# Fitting a helical minibinder to a cupin domain

The target is a cupin type-2 domain-containing protein from Alphaproteobacteria: MLACQPGAAASYWQPMPANGHVEVIFAPDLVAMPQPLGFGTQTLPPGGHVREQAHAHGETVIYVLRGRGRAVIEGVEHPMRPGTAFYLGHHRRHIFVNEGDENLVFTWLTVPNGLDASFRDVGRRRQPGERAPGPFARPADLSAGERETTFSLPEATQPQR

The starting design is a 78-residue minibinder: MSRRARRFVKNAAKNYAGYDPDYFKKQAKKADKKGFDFKGAKTPEEKAEEYLEFAASPKGSSDQKLDAFFRFVASLLQ

Here is the predicted structure of the unmutated complex.
């Protein structure tokens, strides 16, 4: 068993267009897990948005804690407000947009884990109380990795065509 | 002009104030060499509306949507 109090989780500033930060609360490198999962939060400041993504290798649950925004999932718009929940199966294209004047905060749970590693790879370690950096670009190498993870087709087959 | 587009412009202007528009033009070309073209939109709010509609659509690739975002920000900063 592992408990995590507010402020104890590792946190990472996120690059544009999301901006803001994430907290990685539980992941396989933090606690031994029979089934690997990733759990944490994301805070999108006003005007931040999660670029369109789809997750080939995992299922994701989103639960909104604070703020208001809009999700587009497979081209269909859904409001995001405290208590809104989404289940995102494999390959579901989604985008989250903070259209308000306050932070949009939601949990993410992935089974198996994956977002925890992605947020660390593109992010910058955030310390408690640290002021937000100005928006920063994604690393160029990770931009290629993002393309591989943002939309994936079924396993590629190399036909004689 | 939608409230969504006005808020998006307001937030983008605040978030990217002081940035070099040429930086965003370069990022756009890295995302998609063909480039996104705003159809007749002239004001920042019109461009934001076109971007938001495109970003939400089932059409286009993620790269094309990033290109469109970077071009919107570049035009806003000019």
């Amino acid at each position: 068993m592992l408990a995590c109090q507010p402020g104890a989780a590792a946190s990472y500033w996120q690059p544009m267009p999301a901006n803001g930060h994430v907290e990685v609360i539980f992941a396989p490198d933090l606690v031994a897990m029979p089934q690997p999962l990733g759990f944490g939060t994301q805070t999108l400041p006003p005007g931040g948005h999660v670029r369109e993504q789809a997750h080939a290798h995992g299922e994701t649950v989103i639960y909104v804690l604070r703020g208001r925004g809009r999700a587009v999932i497979e081209g269909v718009e859904h409001p995001m407000r405290p208590g809104t929940a989404f289940y995102l199966g494999h390959h579901r294209r989604h985008i989250f947009v903070n259209e308000g004047d306050e932070n949009l905060v939601f949990t993410w749970l992935t089974v198996p884990n994956g977002l925890d590693a992605s947020f660390r790879d593109v992010g910058r370690r955030r310390q408690p109380g640290e002021r937000a950096p100005g928006p920063f670009a994604r690393p160029a190498d990770l931009s290629a990795g993002e393309r591989e993870t943002t939309f994936s087709l079924p396993e590629a087959t190399q036909p004689q065509r | 002009m939608s409230r969504r587009a006005r808020r998006f412009v307001k937030n983008a202007a605040k978030n990217y104030a002081g940035y070099d528009p040429d930086y965003f033009k370069k990022q756009a070309k890295k995302a998609d060499k063909k480039g996104f073209d705003f159809k007749g939109a002239k004001t920042p709010e019109e461009k934001a509306e076109e971007y938001l509609e495109f970003a939400a659509s089932p059409k286009g690739s993620s790269d094309q949507k990033l290109d469109a975002f970077f071009r919107f920000v570049a035009s806003l900063l000019q």

The target's site combines strand residues, including Gly47, His49, Arg51 and Ile95, with loops carrying Met16, Pro17 and Pro135. Charged side chains such as Glu52, Arg93 and Asp101 add polar partners. The binder approaches with four helices and their connecting loops.

Every structure and outcome here comes from a model, not an experiment. Each round edits the best design so far, called the parent.

## The strand face

Round 1. Is A55L/S62A predicted to bind better, worse or the same as the parent?

Result: Much better, and it becomes the parent. In helix 3, binder Ala55 only grazes target Ile95, whereas the longer leucine rests against it. In helix 4, binder Ala62 trades serine's hydrogen bond to target Glu52 for simple packing. Better hydrophobic contact plausibly helps, though this round cannot separate the edits.

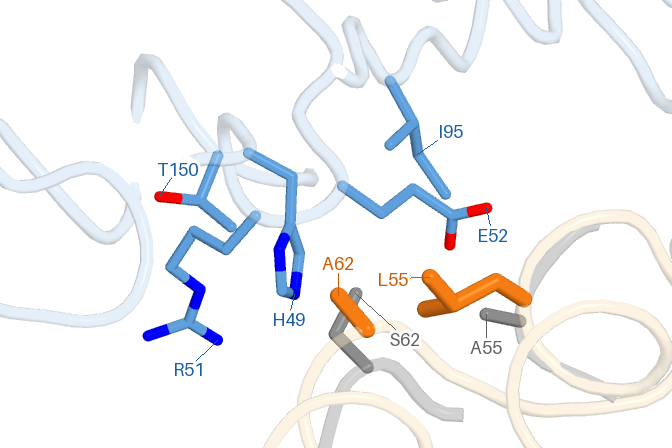
A55L and S62A near target Ile95 and Glu52, with old side chains gray, new ones orange and target residues blue. Each close-up shows one of several predicted models, with close polar atoms joined by dashes; the text goes by what most predictions agree on, which may be fewer bonds.

## Helix 1 and its neighbors

Round 2. Does R4Y/R7Y/F8Y/Y16F disrupt the modelled association?

Result: Yes, severely. The model finds no reliable placement. In the parent, binder Arg4 forms salt bridges with target Glu77 and Glu99, and binder Arg7 with target Asp101. Tyrosine cannot supply that charge. Binder Phe8 also gains a hydroxyl, while Tyr16 loses the one suited to hydrogen bonding with target Asn19.

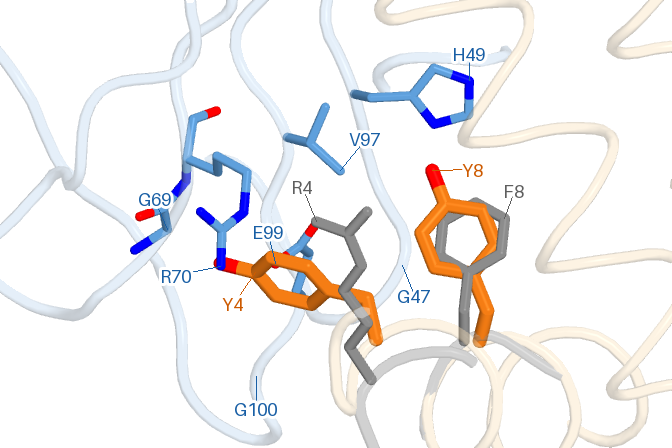
R4Y and F8Y laid onto the parent's pose, near target Gly47, Arg70 and Glu99.

Round 3. Going by predicted binding, would I regret ordering F8P/Y19E/S61T/L66D?

Result: Probably; it fares far worse. The binder docks differently, and none of the new residues keeps a steady contact. Binder Phe8, Tyr19 and Leu66 give up packing on target His49, Met16 and Pro17, respectively, while Ser61 has little to lose. Proline may also distort helix 1.

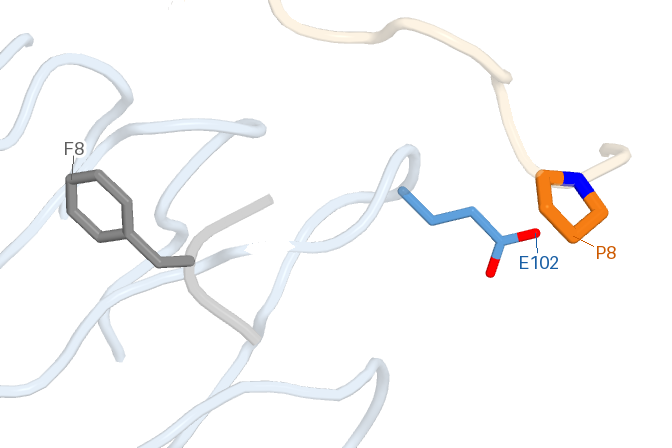
F8P near target Glu102, with the parent binder laid onto the new pose.

Round 4. How does F8T/K10H/Y16L/Y23H compare with the parent in predicted binding?

Result: Far worse, with no dependable pose. Three binder aromatics are replaced: Phe8 against target Gly47 and His49, and Tyr16 and Tyr23 against target Met16. Binder Lys10, which pairs with target Asp101, becomes a mostly neutral histidine. Any of these losses could contribute.

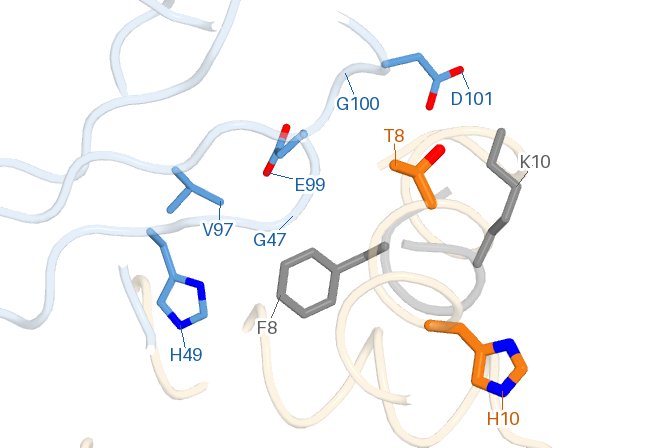
F8T and K10H laid onto the parent's pose, near target Gly47, His49 and Asp101.

## Helices 2 and 3 and the adjoining loops

Round 5. Is R7Y/Y23I/F24W/L55Y expected to disrupt association?

Result: Yes, badly. No convincing complex emerges. Binder Arg7 again loses the charge that suits target Asp101, and both helix 2 rings touching target Met16 change. Tyrosine may also be too bulky where binder Leu55 meets target Ile95.

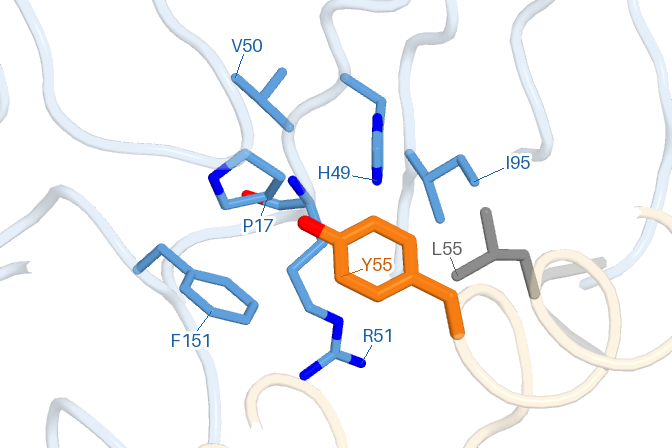
L55Y near target His49, Arg51 and Ile95.

Round 6. Would the predictions make me regret ordering A12I/G60A?

Result: No, modelled binding improves, and this is the new parent. Binder Ala12 has no steady contact, but isoleucine reaches target Gly47, whose lack of a side chain leaves room for close packing. Binder loop residue 60 keeps its backbone hydrogen bond to target Arg93. Neither edit is tested alone.

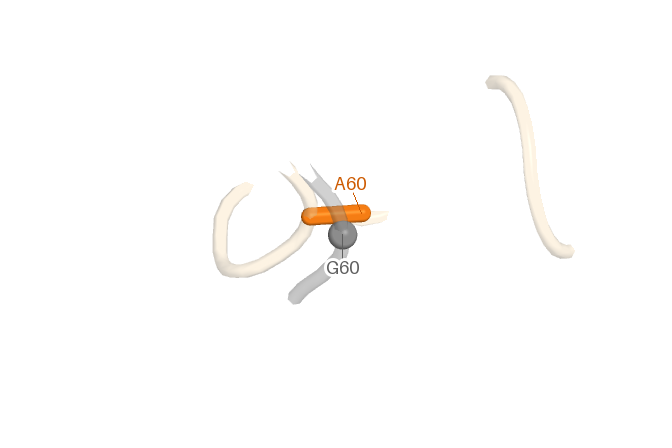
G60A, with no target residue close enough to be drawn.

Round 7. Does K10Y/P58F come out better, worse or the same in computed binding?

Result: Much worse, and the model cannot settle on a pose. Tyrosine cannot reproduce binder Lys10's salt bridge to target Asp101. Binder Pro58 hydrogen-bonds through its backbone to target Arg93, and replacing its rigid ring may loosen that loop.

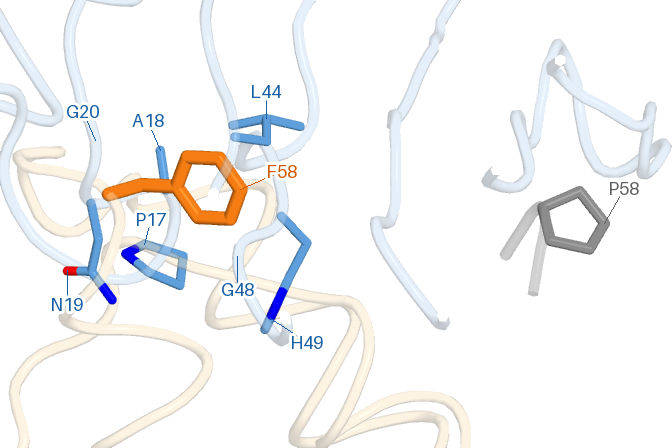
P58F laid onto the parent's pose, near target Pro17, Asn19 and His49.

## Around target Met16, Pro17 and Gly47

Round 8. Does Y23F/Y51F/L66E/F69Y disrupt predicted association?

Result: No, it promotes it, and all four edits carry forward. Binder Phe23 extends its packing from target Met16 to Pro135, Phe136 and Ala137. Binder Glu66, replacing a loosely engaged leucine, packs against target Pro17 and forms a salt bridge with target Arg51. Binder Tyr69 stays on target Pro17 and His49 and adds a hydrogen bond to the Gly47 backbone. These gains apparently outweigh binder residue 51 losing its hydrogen bond to target His49.

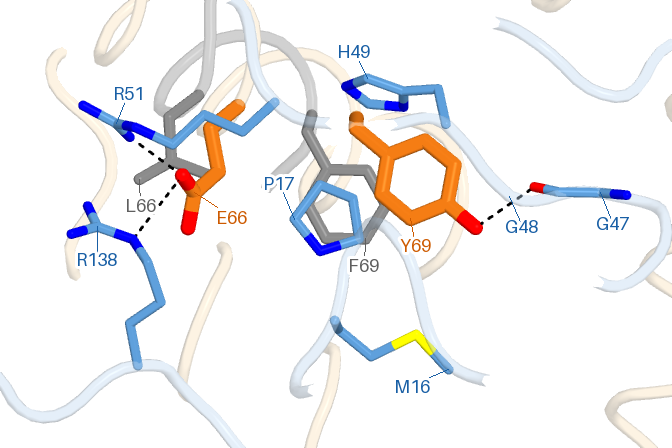
F69Y and L66E near target Pro17, Gly47, His49 and Arg51.

Round 9. Is I12L/Y19E/Q27Y/F51K an order I'd regret, judging by modelled binding?

Result: Probably; it does far worse, without a trustworthy pose. Binder Tyr19 covers target Met16 and Pro135 and hydrogen-bonds to Asn19, and glutamate seems a poor match for that largely nonpolar patch. Y19E also appears in round 3, but never alone. I12L is conservative, and binder residues 27 and 51 only brush the target, though they could affect the fold.

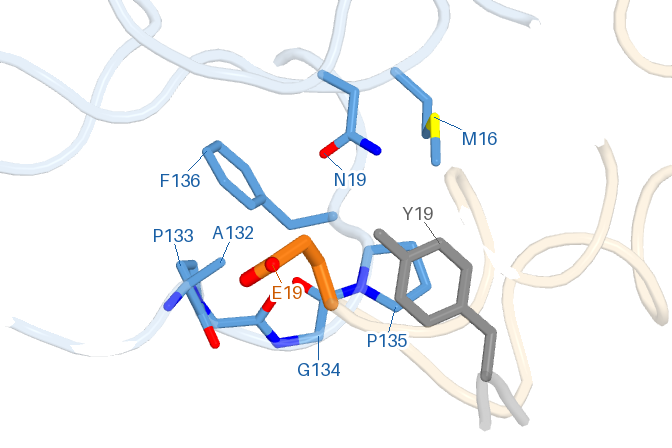
Y19E laid onto the parent's pose, near target Met16, Asn19 and Pro135.

Round 10. Is predicted binding better, worse or the same with F8V/Q27E?

Result: About the same, so the parent stays. Valine loses binder Phe8's contacts with target Gly47 and Val97, while binder residue 27 still just skims target Ala137. The ring at position 8 therefore looks dispensable in this parent. Binder Lys10's salt bridge and Tyr69's hydrogen bond also vanish without evident cost.

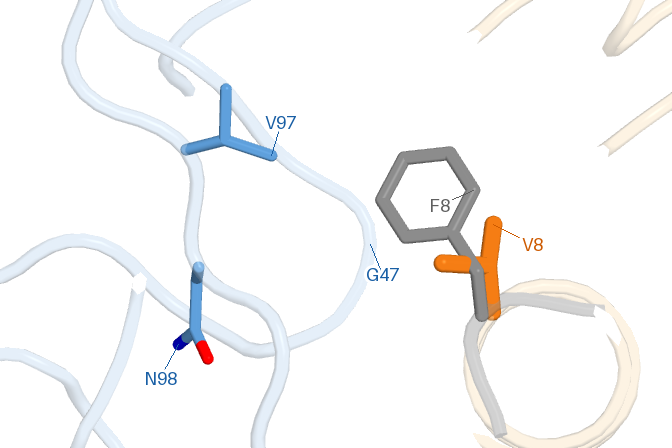
F8V near target Gly47, Val97 and Asn98.

Round 11. Does the model expect I12N/D63W to disrupt association?

Result: No, it is essentially unaffected, and the parent stays. Binder Asn12 still packs on target Gly47 and adds a backbone hydrogen bond there, so this position need not be hydrophobic. Binder Trp63 finds no steady partner and gives up aspartate's salt bridge to target Arg51, perhaps tolerably because binder Glu66 also pairs with it.

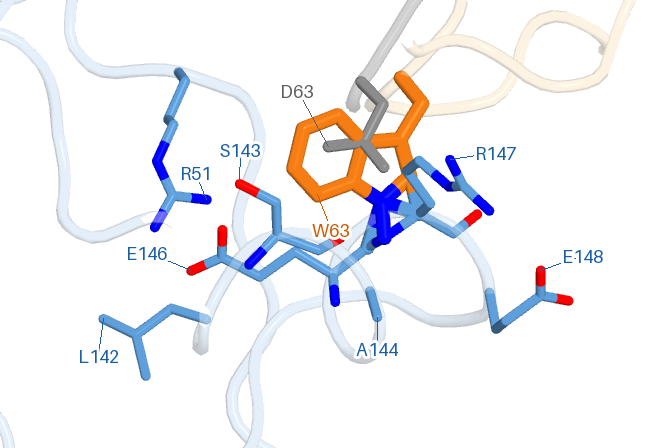
D63W near target Arg51, Glu146 and Arg147.

## Around target Glu52 and Ile95

Round 12. On predicted binding, would I regret ordering N15D/K65E?

Result: Probably; it is much worse. Binder Lys65 forms a salt bridge with target Glu52, whereas glutamate puts like charges together. The pose shifts, and new hydrogen bonds to target His49 and the Glu52 backbone evidently do not compensate. Binder residue 15 stays marginal, making the charge reversal the likelier cause.

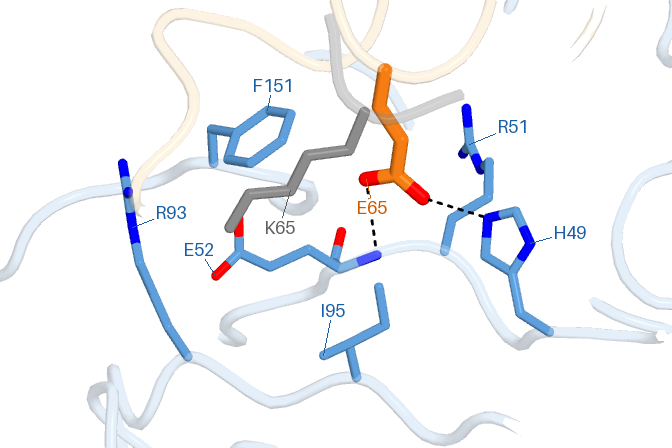
K65E near target His49, Arg51, Glu52 and Arg93.

Round 13. Is A60G/A62S better, worse or the same for modelled binding?

Result: About the same, and the parent is kept. Binder Gly60 retains the backbone bond to target Arg93, and binder Ser62 hydrogen-bonds to target Glu52 again. Undoing both earlier edits costs little, which hints that Leu55 drives the gain in round 1.

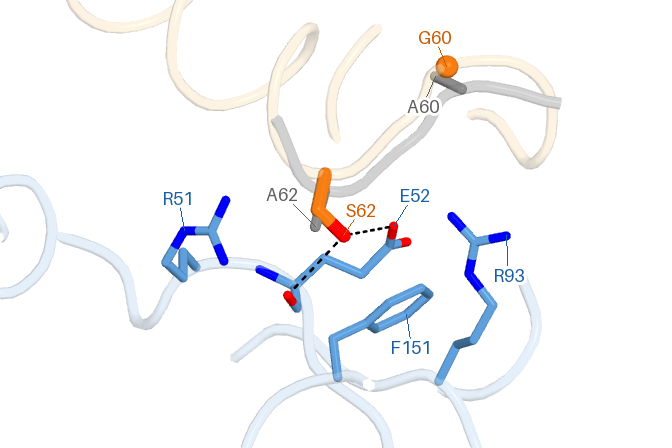
A62S and A60G near target Arg51, Glu52 and Arg93.

Round 14. Is L55A/Y69F predicted to disrupt association?

Result: Yes, strongly. Binder Ala55 hardly reaches target Ile95, and binder Phe69 keeps its packing but loses the hydrogen bond to target Gly47. Since that bond disappears harmlessly in round 10, the shortened residue 55 is the stronger suspect.

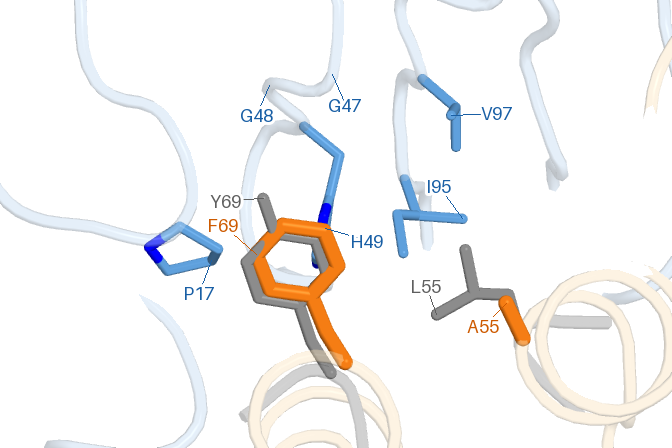
Y69F and L55A near target Gly47, His49 and Ile95.

Round 15. Would computed binding give me cause to regret Q27H/L55P?

Result: Probably; it drops sharply. Binder Pro55 still touches target Ile95, and binder His27 now packs against target Ala137, so these contacts do not explain the loss. Proline lacks the backbone NH used within a helix and may distort helix 3.

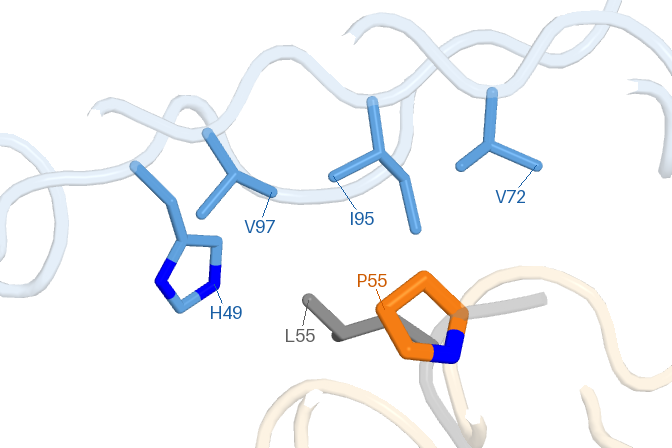
L55P near target His49, Val72 and Ile95.

Round 16. Where does K10L/K65E stand against the parent in predicted binding?

Result: Far worse, with no reliable docking. The binder loses two lysines that pair with target acids, Lys10 with Asp101 and Lys65 with Glu52. This echoes round 12, though K65E again has company.

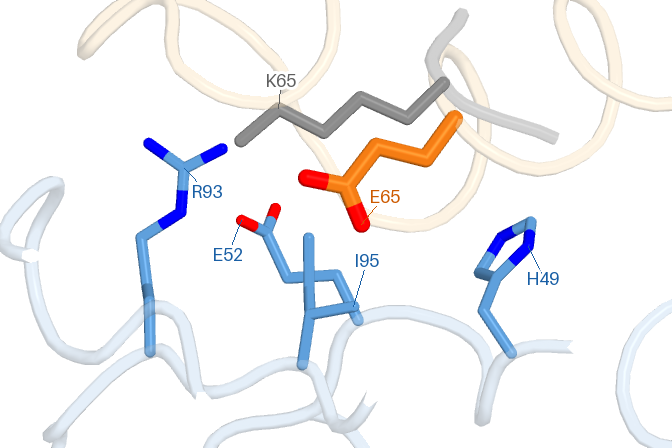
K65E laid onto the parent's pose, near target Glu52 and Arg93.

## What this target wants

The best design comes from round 8 and carries A12I/Y23F/Y51F/A55L/G60A/S62A/L66E/F69Y: MSRRARRFVKNIAKNYAGYDPDFFKKQAKKADKKGFDFKGAKTPEEKAEEFLEFLASPKASADQKEDAYFRFVASLLQ

Its interface is modelled with confidence, and it is predicted to bind far better than the start.

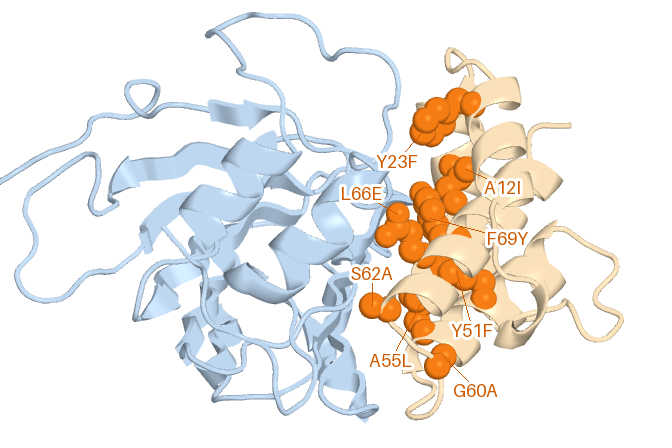
The final complex, with the target pale blue, the binder pale orange and side chains that differ from the start as orange spheres.

The predictions favor a medium-sized aliphatic residue, leucine, at binder position 55 against target Ile95. They also favor aromatics at binder positions 16, 19, 23 and 24 around target Met16 and Pro135, and at 69 against target Pro17 and His49.

Charges appear to work best when complementary: binder Lys65 opposite target Glu52, binder Glu66 opposite target Arg51, and basic binder residues 4, 7 and 10 facing target Glu77, Glu99 and Asp101. Binder positions 8, 12, 27, 60, 62 and 63 tolerate at least some change.

The predictions disfavor proline within helices, glutamate at binder positions 19 or 65, and stripping positive charge from helix 1. Because every round combines edits, each of these preferences remains an inference.